A phenylalanine on a helix of the target, a thioesterase from Pseudomonadota, presents its aromatic ring at a site where helices, strands and loops mix nonpolar side chains with charged ones. The binder set against this site is a helical minibinder of 86 residues.

Target sequence: MSIYTYQVLWADLDGNQHLKNTRYLDYASHSRFRYLTEQGFGPKAFAQNQLGPVVFEDRVAYRKELRLMDAFTVSVETAGRNERGSRFIMVNRIRDEAGELCAEITSMCAWFDLAARKVAAPPPALLAVMEGMPRTDDYRLL

Starting binder sequence: RLAFARKAEKLMKFLDENIDDVEIMSAALSPEKIYFVIWQFVIYFAMNPDGAISISEKVLRFLKEQGKTDQYNQMKELYEAFKEKR

The two are predicted to dock like this:
């Protein structure tokens, strides 16, 4: 499952009664971690491997506002990786109930070996999870 | 010092300092924040295993006392992994 459904909460709102810009990023991050957990590489696996994702750059396109109680979906897709899989691109698209694009987040990421304090190739189980992730139409090898 | 490591340390200090404040802790560990919190614990464990275990025990107690079953189960799974790894 690579699409997650949420509803705008009162705590999510800015002063104009719209979903805060920072909350788009929060729901994107939350959905990525939720995906990995559901695919079997969750908090326990990250701790056991002393591994974590790091984000070097986020690009956000804001298309349409979301308001209190609006239902929206967040997709989880990958747009590419380098040969060893240590660096990868994540794309999250946020859509309203009608399917209209509200925001698109593109994130430049890497797997980080927390003990060695460096970028690292994912262990085989995590690489398998990433290989199973839905791909964007413009997916590329980096 | 990397920014993500500093963020993890700040969150752990915040949780430890506020562990007895039900309102603050309920907000910090809400369902929409729990995955972020779990991720910060993973980072912190790499830097200070004993500290991560100690604070996670306090957080587990709080979540259990407040009846937050889903957050408790998620955090408990992580806590058990910390004890195994150390």
């Amino acid at each position: 499952m690579s699409i997650y459904t949420y509803q705008v909460l009162w705590a999510d709102l800015d002063g104009n009664q719209h979903l805060k810009n920072t909350r788009y990023l929060d729901y994107a991050s939350h959905s990525r971690f939720r995906y990995l957990t559901e695919q079997g590489f969750g908090p326990k696996a990250f701790a056991q491997n002393q591994l974590g994702p790091v984000v070097f750059e986020d690009r956000v396109a804001y298309r349409k506002e979301l308001r209190l109680m609006d239902a929206f979906t967040v997709s989880v897709e990958t747009a590419g990786r380098n040969e060893r899989g240590s660096r990868f691109i994540m794309v999250n698209r946020i859509r309203d109930e009608a399917g209209e694009l509200c925001a698109e987040i593109t994130s430049m990421c890497a797997w980080f070996d927390l003990a060695a304090r460096k970028v690292a190739a994912p262990p085989p189980a995590l690489l398998a999870v990433m290989e199973g992730m839905p791909r964007t139409d413009d997916y590329r090898l980096l | 010092r990397l920014a993500f490591a500093r963020k993890a340390e700040k969150l752990m200090k915040f949780l430890d300092e506020n562990i007895d404040d039900v309102e603050i802790m309920s907000a910090a560990l809400s369902p929409e924040k729990i995955y972020f919190v779990i991720w910060q614990f993973v980072i912190y464990f790499a830097m200070n295993p004993d500290g991560a275990i100690s604070i996670s025990e306090k957080v587990l107690r709080f979540l259990k006392e407040q009846g937050k079953t889903d957050q408790y189960n998620q955090m408990k799974e992580l806590y058990e992994a910390f004890k195994e790894k150390r």

In the starting model, the binder's helix 3 lies across target Phe33 and its surroundings, helix 1 meets target Val54 and Phe112, and helix 5 runs along the target from Pro43 to Gln50. All structures and binding changes here are computed rather than measured, and reflect how a predictive model rates each variant's interface. Each variant is made from, and compared with, the best design so far, called the working design.

The first mutation, R1T, leaves predicted binding unchanged. Neither arginine nor threonine makes a lasting contact with the target from the binder's N-terminal loop, so there appears to be little to gain or lose. The starting sequence remains the working design.

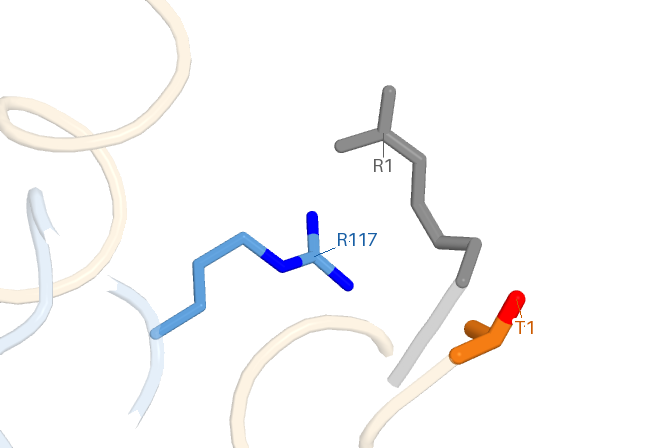
R1T is shown with target Arg117, with the old side chain in gray, the new one in orange and the target in blue. Only one of the repeated predictions is pictured each time, with dashes for its possible hydrogen bonds; only those that persist from model to model count as bonds in the text.

A46W, in helix 3, ranks about level with the working design. Alanine rests against target Leu114, and tryptophan keeps that contact while reaching target Arg117. Among other shifts, binder Val42 leaves target Phe46 and binder Phe82 leaves target Ala47, which may offset the added surface. Alanine stays.

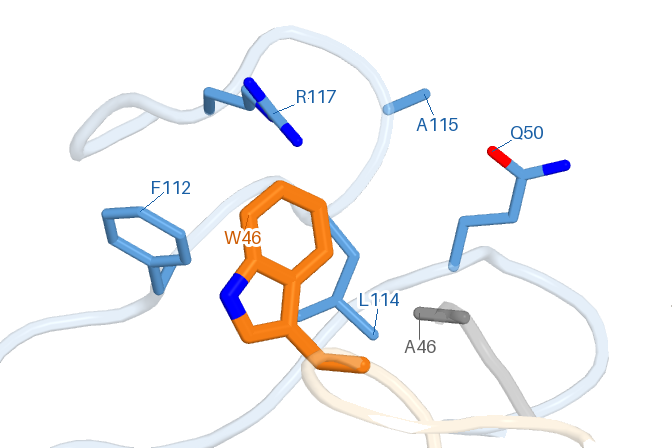
A46W is shown with target Gln50, Phe112, Leu114 and Arg117.

E32I and F36A, made together in helix 3, bring a large predicted gain. Glu32 only grazes target Arg23 and His30, whereas isoleucine lies against target Arg23, Asp26 and Tyr27. Binder Phe36 has no stable contact with the target, and alanine just brushes target Phe33. Nearby, binder Trp39 gives up target Phe46 and gains a hydrogen bond to the backbone of target Pro53. Closer packing at position 32 or less bulk at 36 could help the helix settle, but their effects cannot be separated here. Both mutations are carried forward.

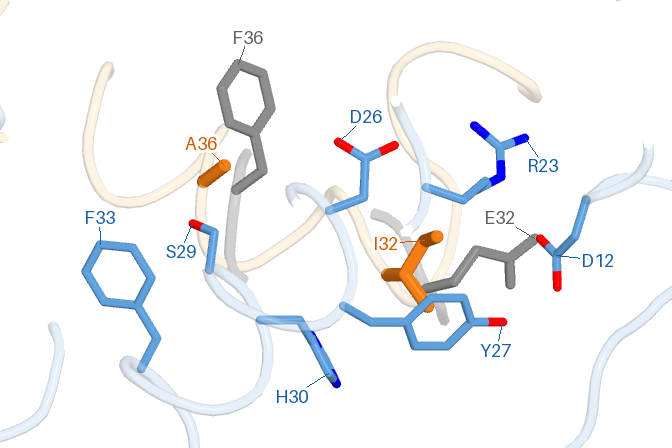
E32I and F36A are shown with target Arg23, Asp26, Tyr27, His30 and Phe33.

With W39M, also in helix 3, the modelled interface improves greatly. Tryptophan touches target Phe33, Leu51, Gly52, Pro53 and Leu114. Methionine keeps Phe33 and Pro53, drops the others along with the hydrogen bond, and picks up target Pro43 and Phe46. A slimmer, flexible side chain probably fits among these nonpolar rings better than a rigid indole does. Met39 joins the working design.

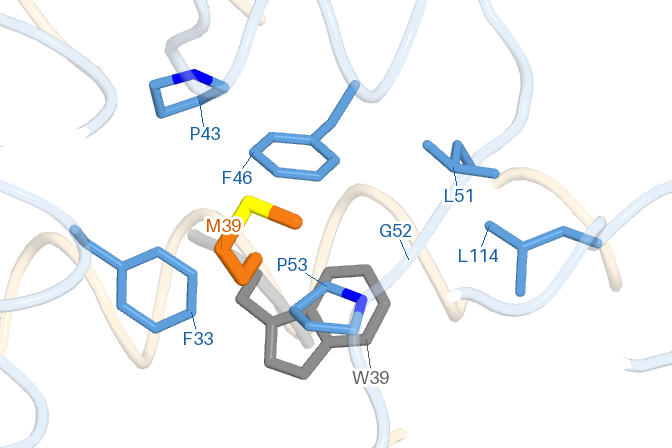
W39M is shown among target Phe33, Pro43, Phe46, Leu51, Gly52, Pro53 and Leu114.

M39A, at the same position, reduces predicted binding. Alanine still touches target Phe33 but falls short of Pro43, Phe46 and Pro53, presumably leaving hydrophobic space unfilled. Methionine is retained.

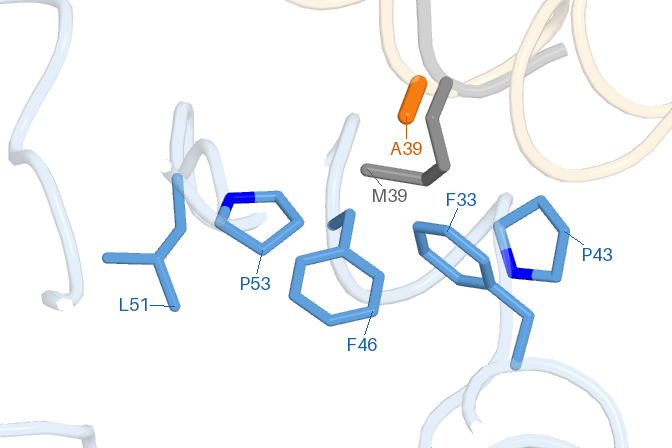
M39A is shown among target Phe33, Pro43, Phe46 and Pro53.

I32D makes no appreciable difference to predicted binding. In the working design, Ile32 sits against target Tyr27 and His30. Aspartate forms hydrogen bonds with both, the latter through backbone, and a salt bridge with target Arg23, but it also approaches the negative charge of target Asp12. Repulsion and the cost of shedding water may cancel the new polar bonds. Isoleucine stays, although this position evidently need not be hydrophobic.

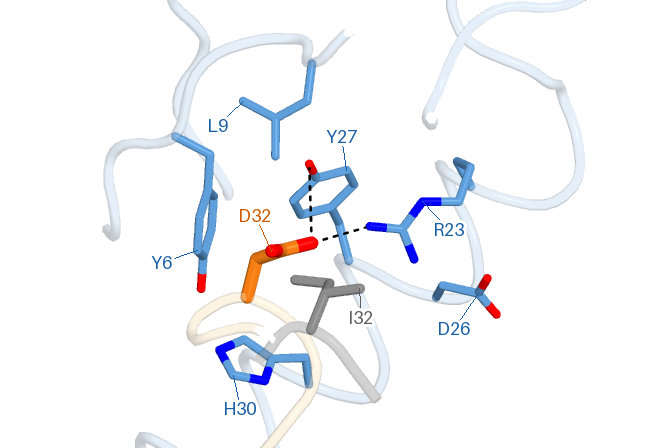
I32D is shown with target Tyr6, Arg23, Tyr27 and His30.

Y35I, one helical turn along, ranks about the same as the working design. Tyrosine spreads over target His30, Phe33, Arg34, Thr37 and Pro43, while isoleucine reaches only His30 and Phe33. The contacts that survive may be the ones that matter, a reminder that a broad footprint need not make a residue essential. Tyr35 is kept.

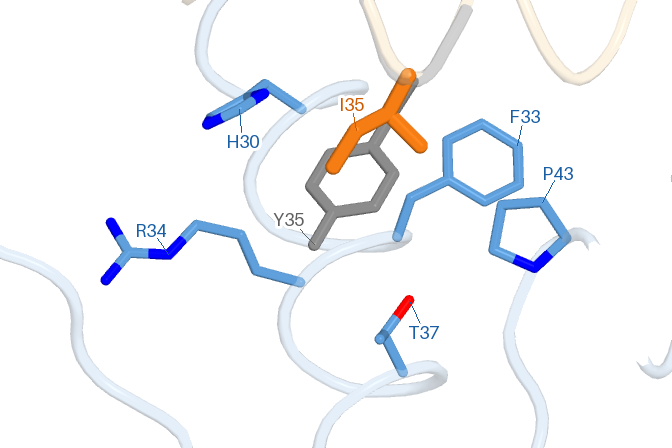
Y35I is shown with target His30, Phe33, Arg34, Thr37 and Pro43.

In helix 1, F4D is predicted to impair binding. Phenylalanine nestles against target Val54 and Phe112, whereas aspartate hardly reaches Val54. Binder Met39 also loses touch with target Pro43 and Pro53. A short, charged side chain is probably a poor partner for this nonpolar patch, and the mutation is dropped.

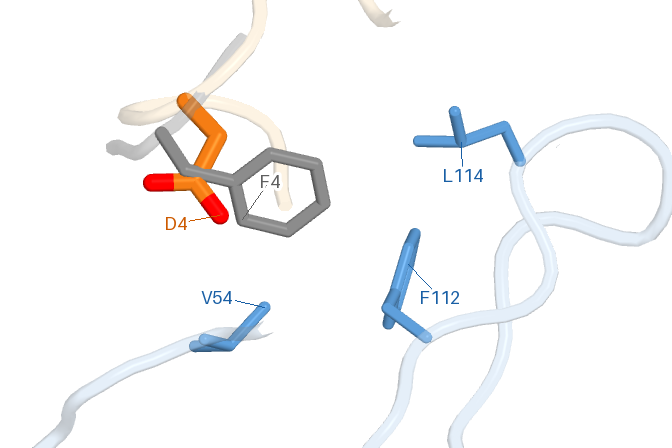
F4D is shown with target Val54, Phe112 and Leu114.

K33R, in helix 3, is neutral for predicted binding. Binder Lys33 lies near the like charge of target Arg23, while arginine forms a salt bridge with target Asp26. The pairing looks favorable, so the contacts alone do not explain the lack of effect. Lysine remains.

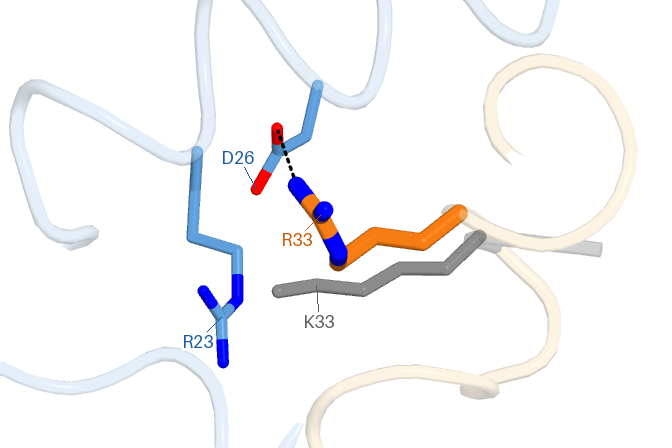
K33R is shown with target Arg23 and Asp26.

A variant combining F4W and M39I ranks lower. Tryptophan keeps the contacts of binder Phe4 with target Val54 and Phe112 and adds Leu114. Isoleucine at position 39 holds target Phe33, Phe46 and Pro53 but loses Pro43. Either the larger ring or isoleucine's branching near the backbone could spoil the fit, and the pair does not reveal which. Neither is kept.

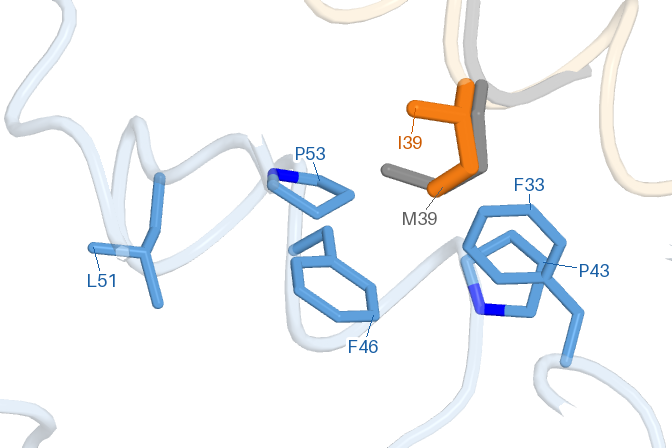
M39I is shown among target Phe33, Pro43, Phe46 and Pro53.

When K33E and I43L are made together in helix 3, the modelled interface deteriorates sharply. Glutamate turns the unfavorable approach of binder Lys33 to target Arg23 into a salt bridge, but sits near the like charge of target Asp26. Leucine touches target Leu114, as isoleucine does. Elsewhere, target Pro43 exchanges binder Tyr35 for binder Leu78. These modest shifts do not account for so large an effect, and neither mutation can be singled out. Both are discarded.

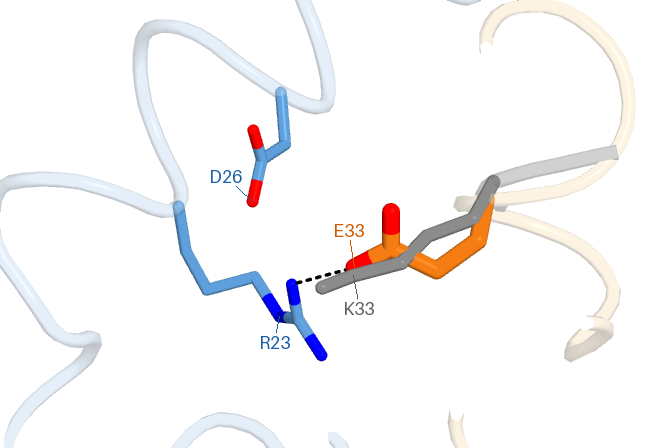
K33E is shown with target Arg23 and Asp26.

A5E, in helix 1, improves predicted binding. Alanine has no persistent partner on the target, but glutamate reaches target Arg117 and forms a salt bridge. Its neighbor, binder Phe4, also gains contact with target Leu114. The charge pair may help hold helix 1 against the nonpolar patch. Glu5 enters the working design.

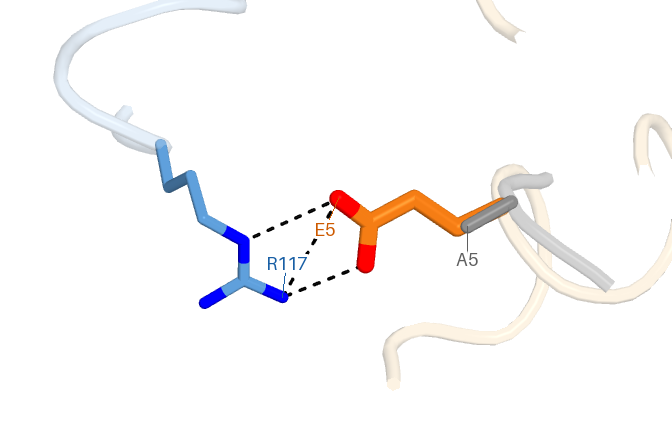
A5E is shown with target Arg117.

A46L gives a predicted loss. Leucine meets target Gln50 instead of Leu114, while binder Lys85 loses that same glutamine and binder Met39 loses target Pro53. Size alone is an unlikely cause, since tryptophan, which keeps the Leu114 contact, is tolerated here in the starting design. The direction the side chain takes may matter more. Binder Ala46 stays.

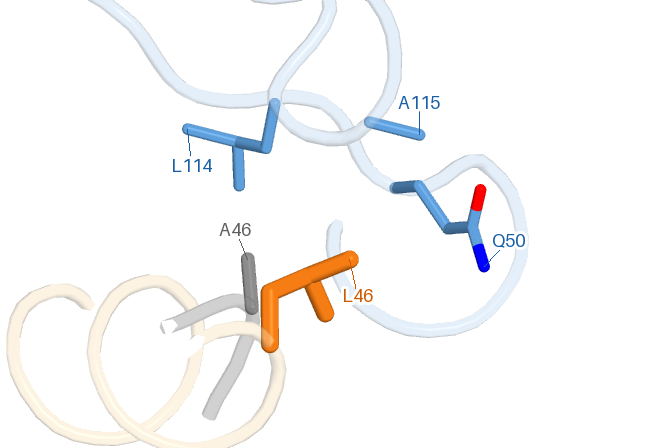
A46L is shown with target Gln50, Leu114 and Ala115.

I38M, in helix 3, ranks higher. Both side chains lie against target Pro43, so the visible difference is in helix 5, where binder Leu78 now meets target Pro43 and binder Phe82 meets target Ala47. Unbranched methionine may let that helix sit more snugly against the target. The mutation is carried forward.

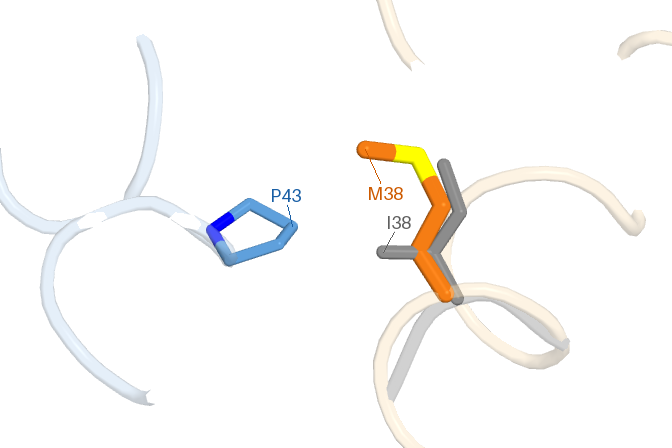
I38M is shown with target Pro43.

Predicted binding holds steady with R1S. Arginine and serine each only skim target Arg117, which, as with threonine earlier, suggests that the binder's first residue contributes little. The working design keeps Arg1.

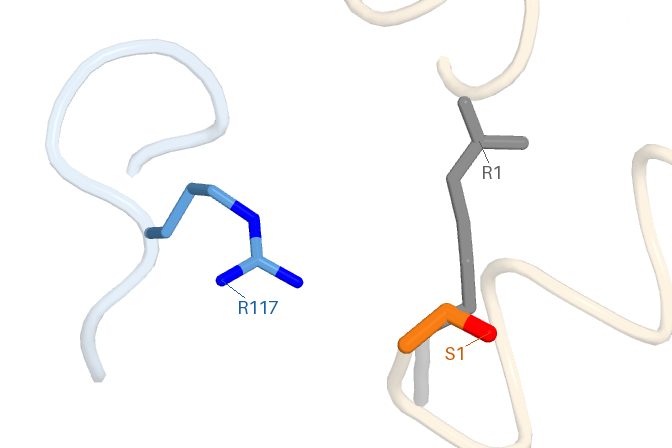
R1S is shown with target Arg117.

I32D, now made in a binder carrying Glu5 and Met38, again leaves predicted binding essentially unchanged. Where isoleucine simply rests on target Tyr27 and His30, aspartate adds hydrogen bonds and a salt bridge to target Arg23, while coming close to target Asp12. The same balance of attraction and penalty seems to apply, and Ile32 remains.

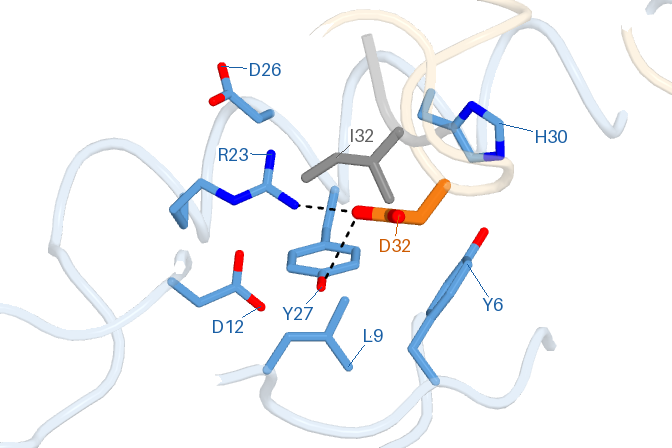
I32D is shown with target Tyr6, Asp12, Arg23, Tyr27 and His30.

F4V produces neither a clear predicted gain nor a loss. Valine gives up target Leu114 but still covers Val54 and Phe112. Set beside the aspartate result, this suggests that nonpolar character matters more at binder position 4 than an aromatic ring does. Phenylalanine is retained.

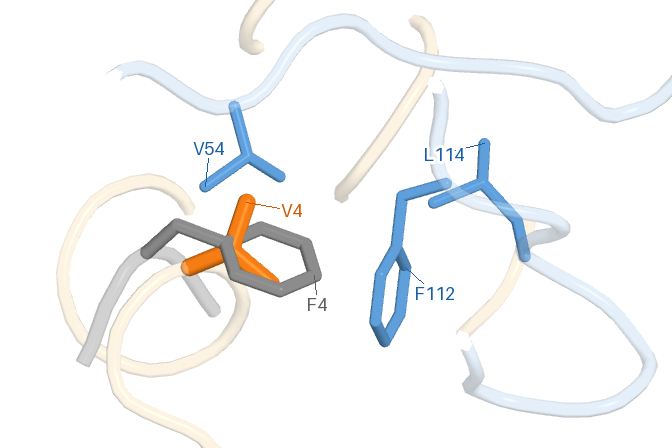
F4V is shown with target Val54, Phe112 and Leu114.

M39L ranks on a par with the working design. Leucine reproduces methionine's contacts with target Phe33, Pro43, Phe46 and Pro53, consistent with a space suited to a medium-sized hydrophobic side chain. Met39 stays.

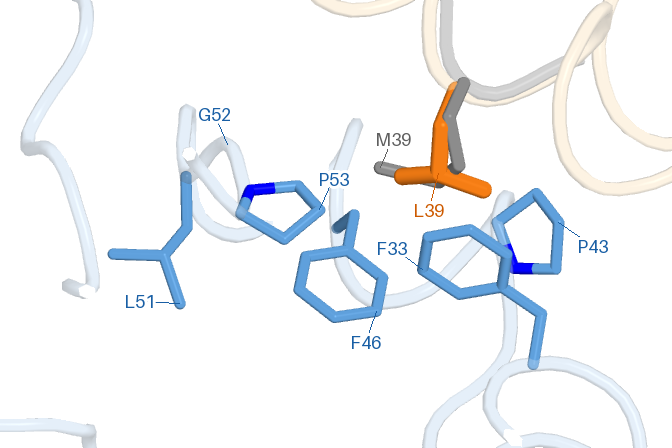
M39L is shown among target Phe33, Pro43, Phe46 and Pro53.

The best design overall carries A5E, E32I, F36A, I38M and W39M. It ranks far higher than the start, and its interface is predicted with confidence.

Final binder sequence: RLAFERKAEKLMKFLDENIDDVEIMSAALSPIKIYAVMMQFVIYFAMNPDGAISISEKVLRFLKEQGKTDQYNQMKELYEAFKEKR

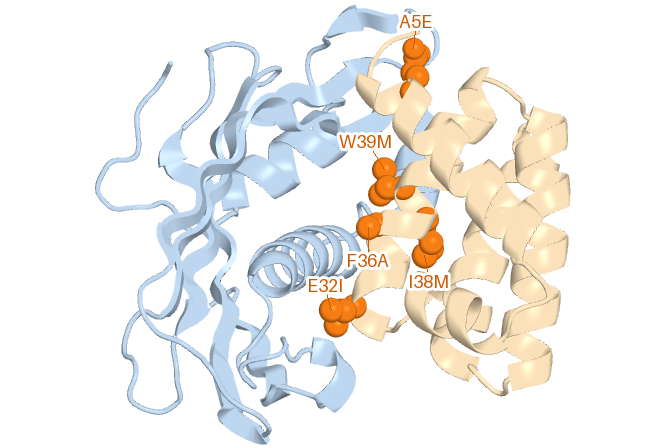
The final complex has the target in pale blue and the binder in pale orange, with side chains that differ from the start as orange spheres.

Against this target, the predictions favor a binder whose helix 3 places methionine or leucine at position 39, among target Phe33, Pro43, Phe46 and Pro53. They also favor methionine over isoleucine at binder position 38, and Ala36 together with Ile32, although aspartate serves about as well at 32 and isoleucine can stand in for Tyr35. On helix 1, they call for a nonpolar residue such as phenylalanine or valine at position 4, facing target Val54 and Phe112, and glutamate at position 5 to pair with target Arg117. Helix 5 completes the modelled interface, with binder Leu78 and Phe82 against target Pro43 and Ala47.

The predictions argue against tryptophan or alanine at binder position 39, aspartate at 4 and leucine at 46, and against the combinations F4W with M39I and, especially, K33E with I43L. New salt bridges to target Arg23 or Asp26 bring no predicted gain in these variants, so the better prospects lie in well-fitted nonpolar side chains and the charge pair with target Arg117.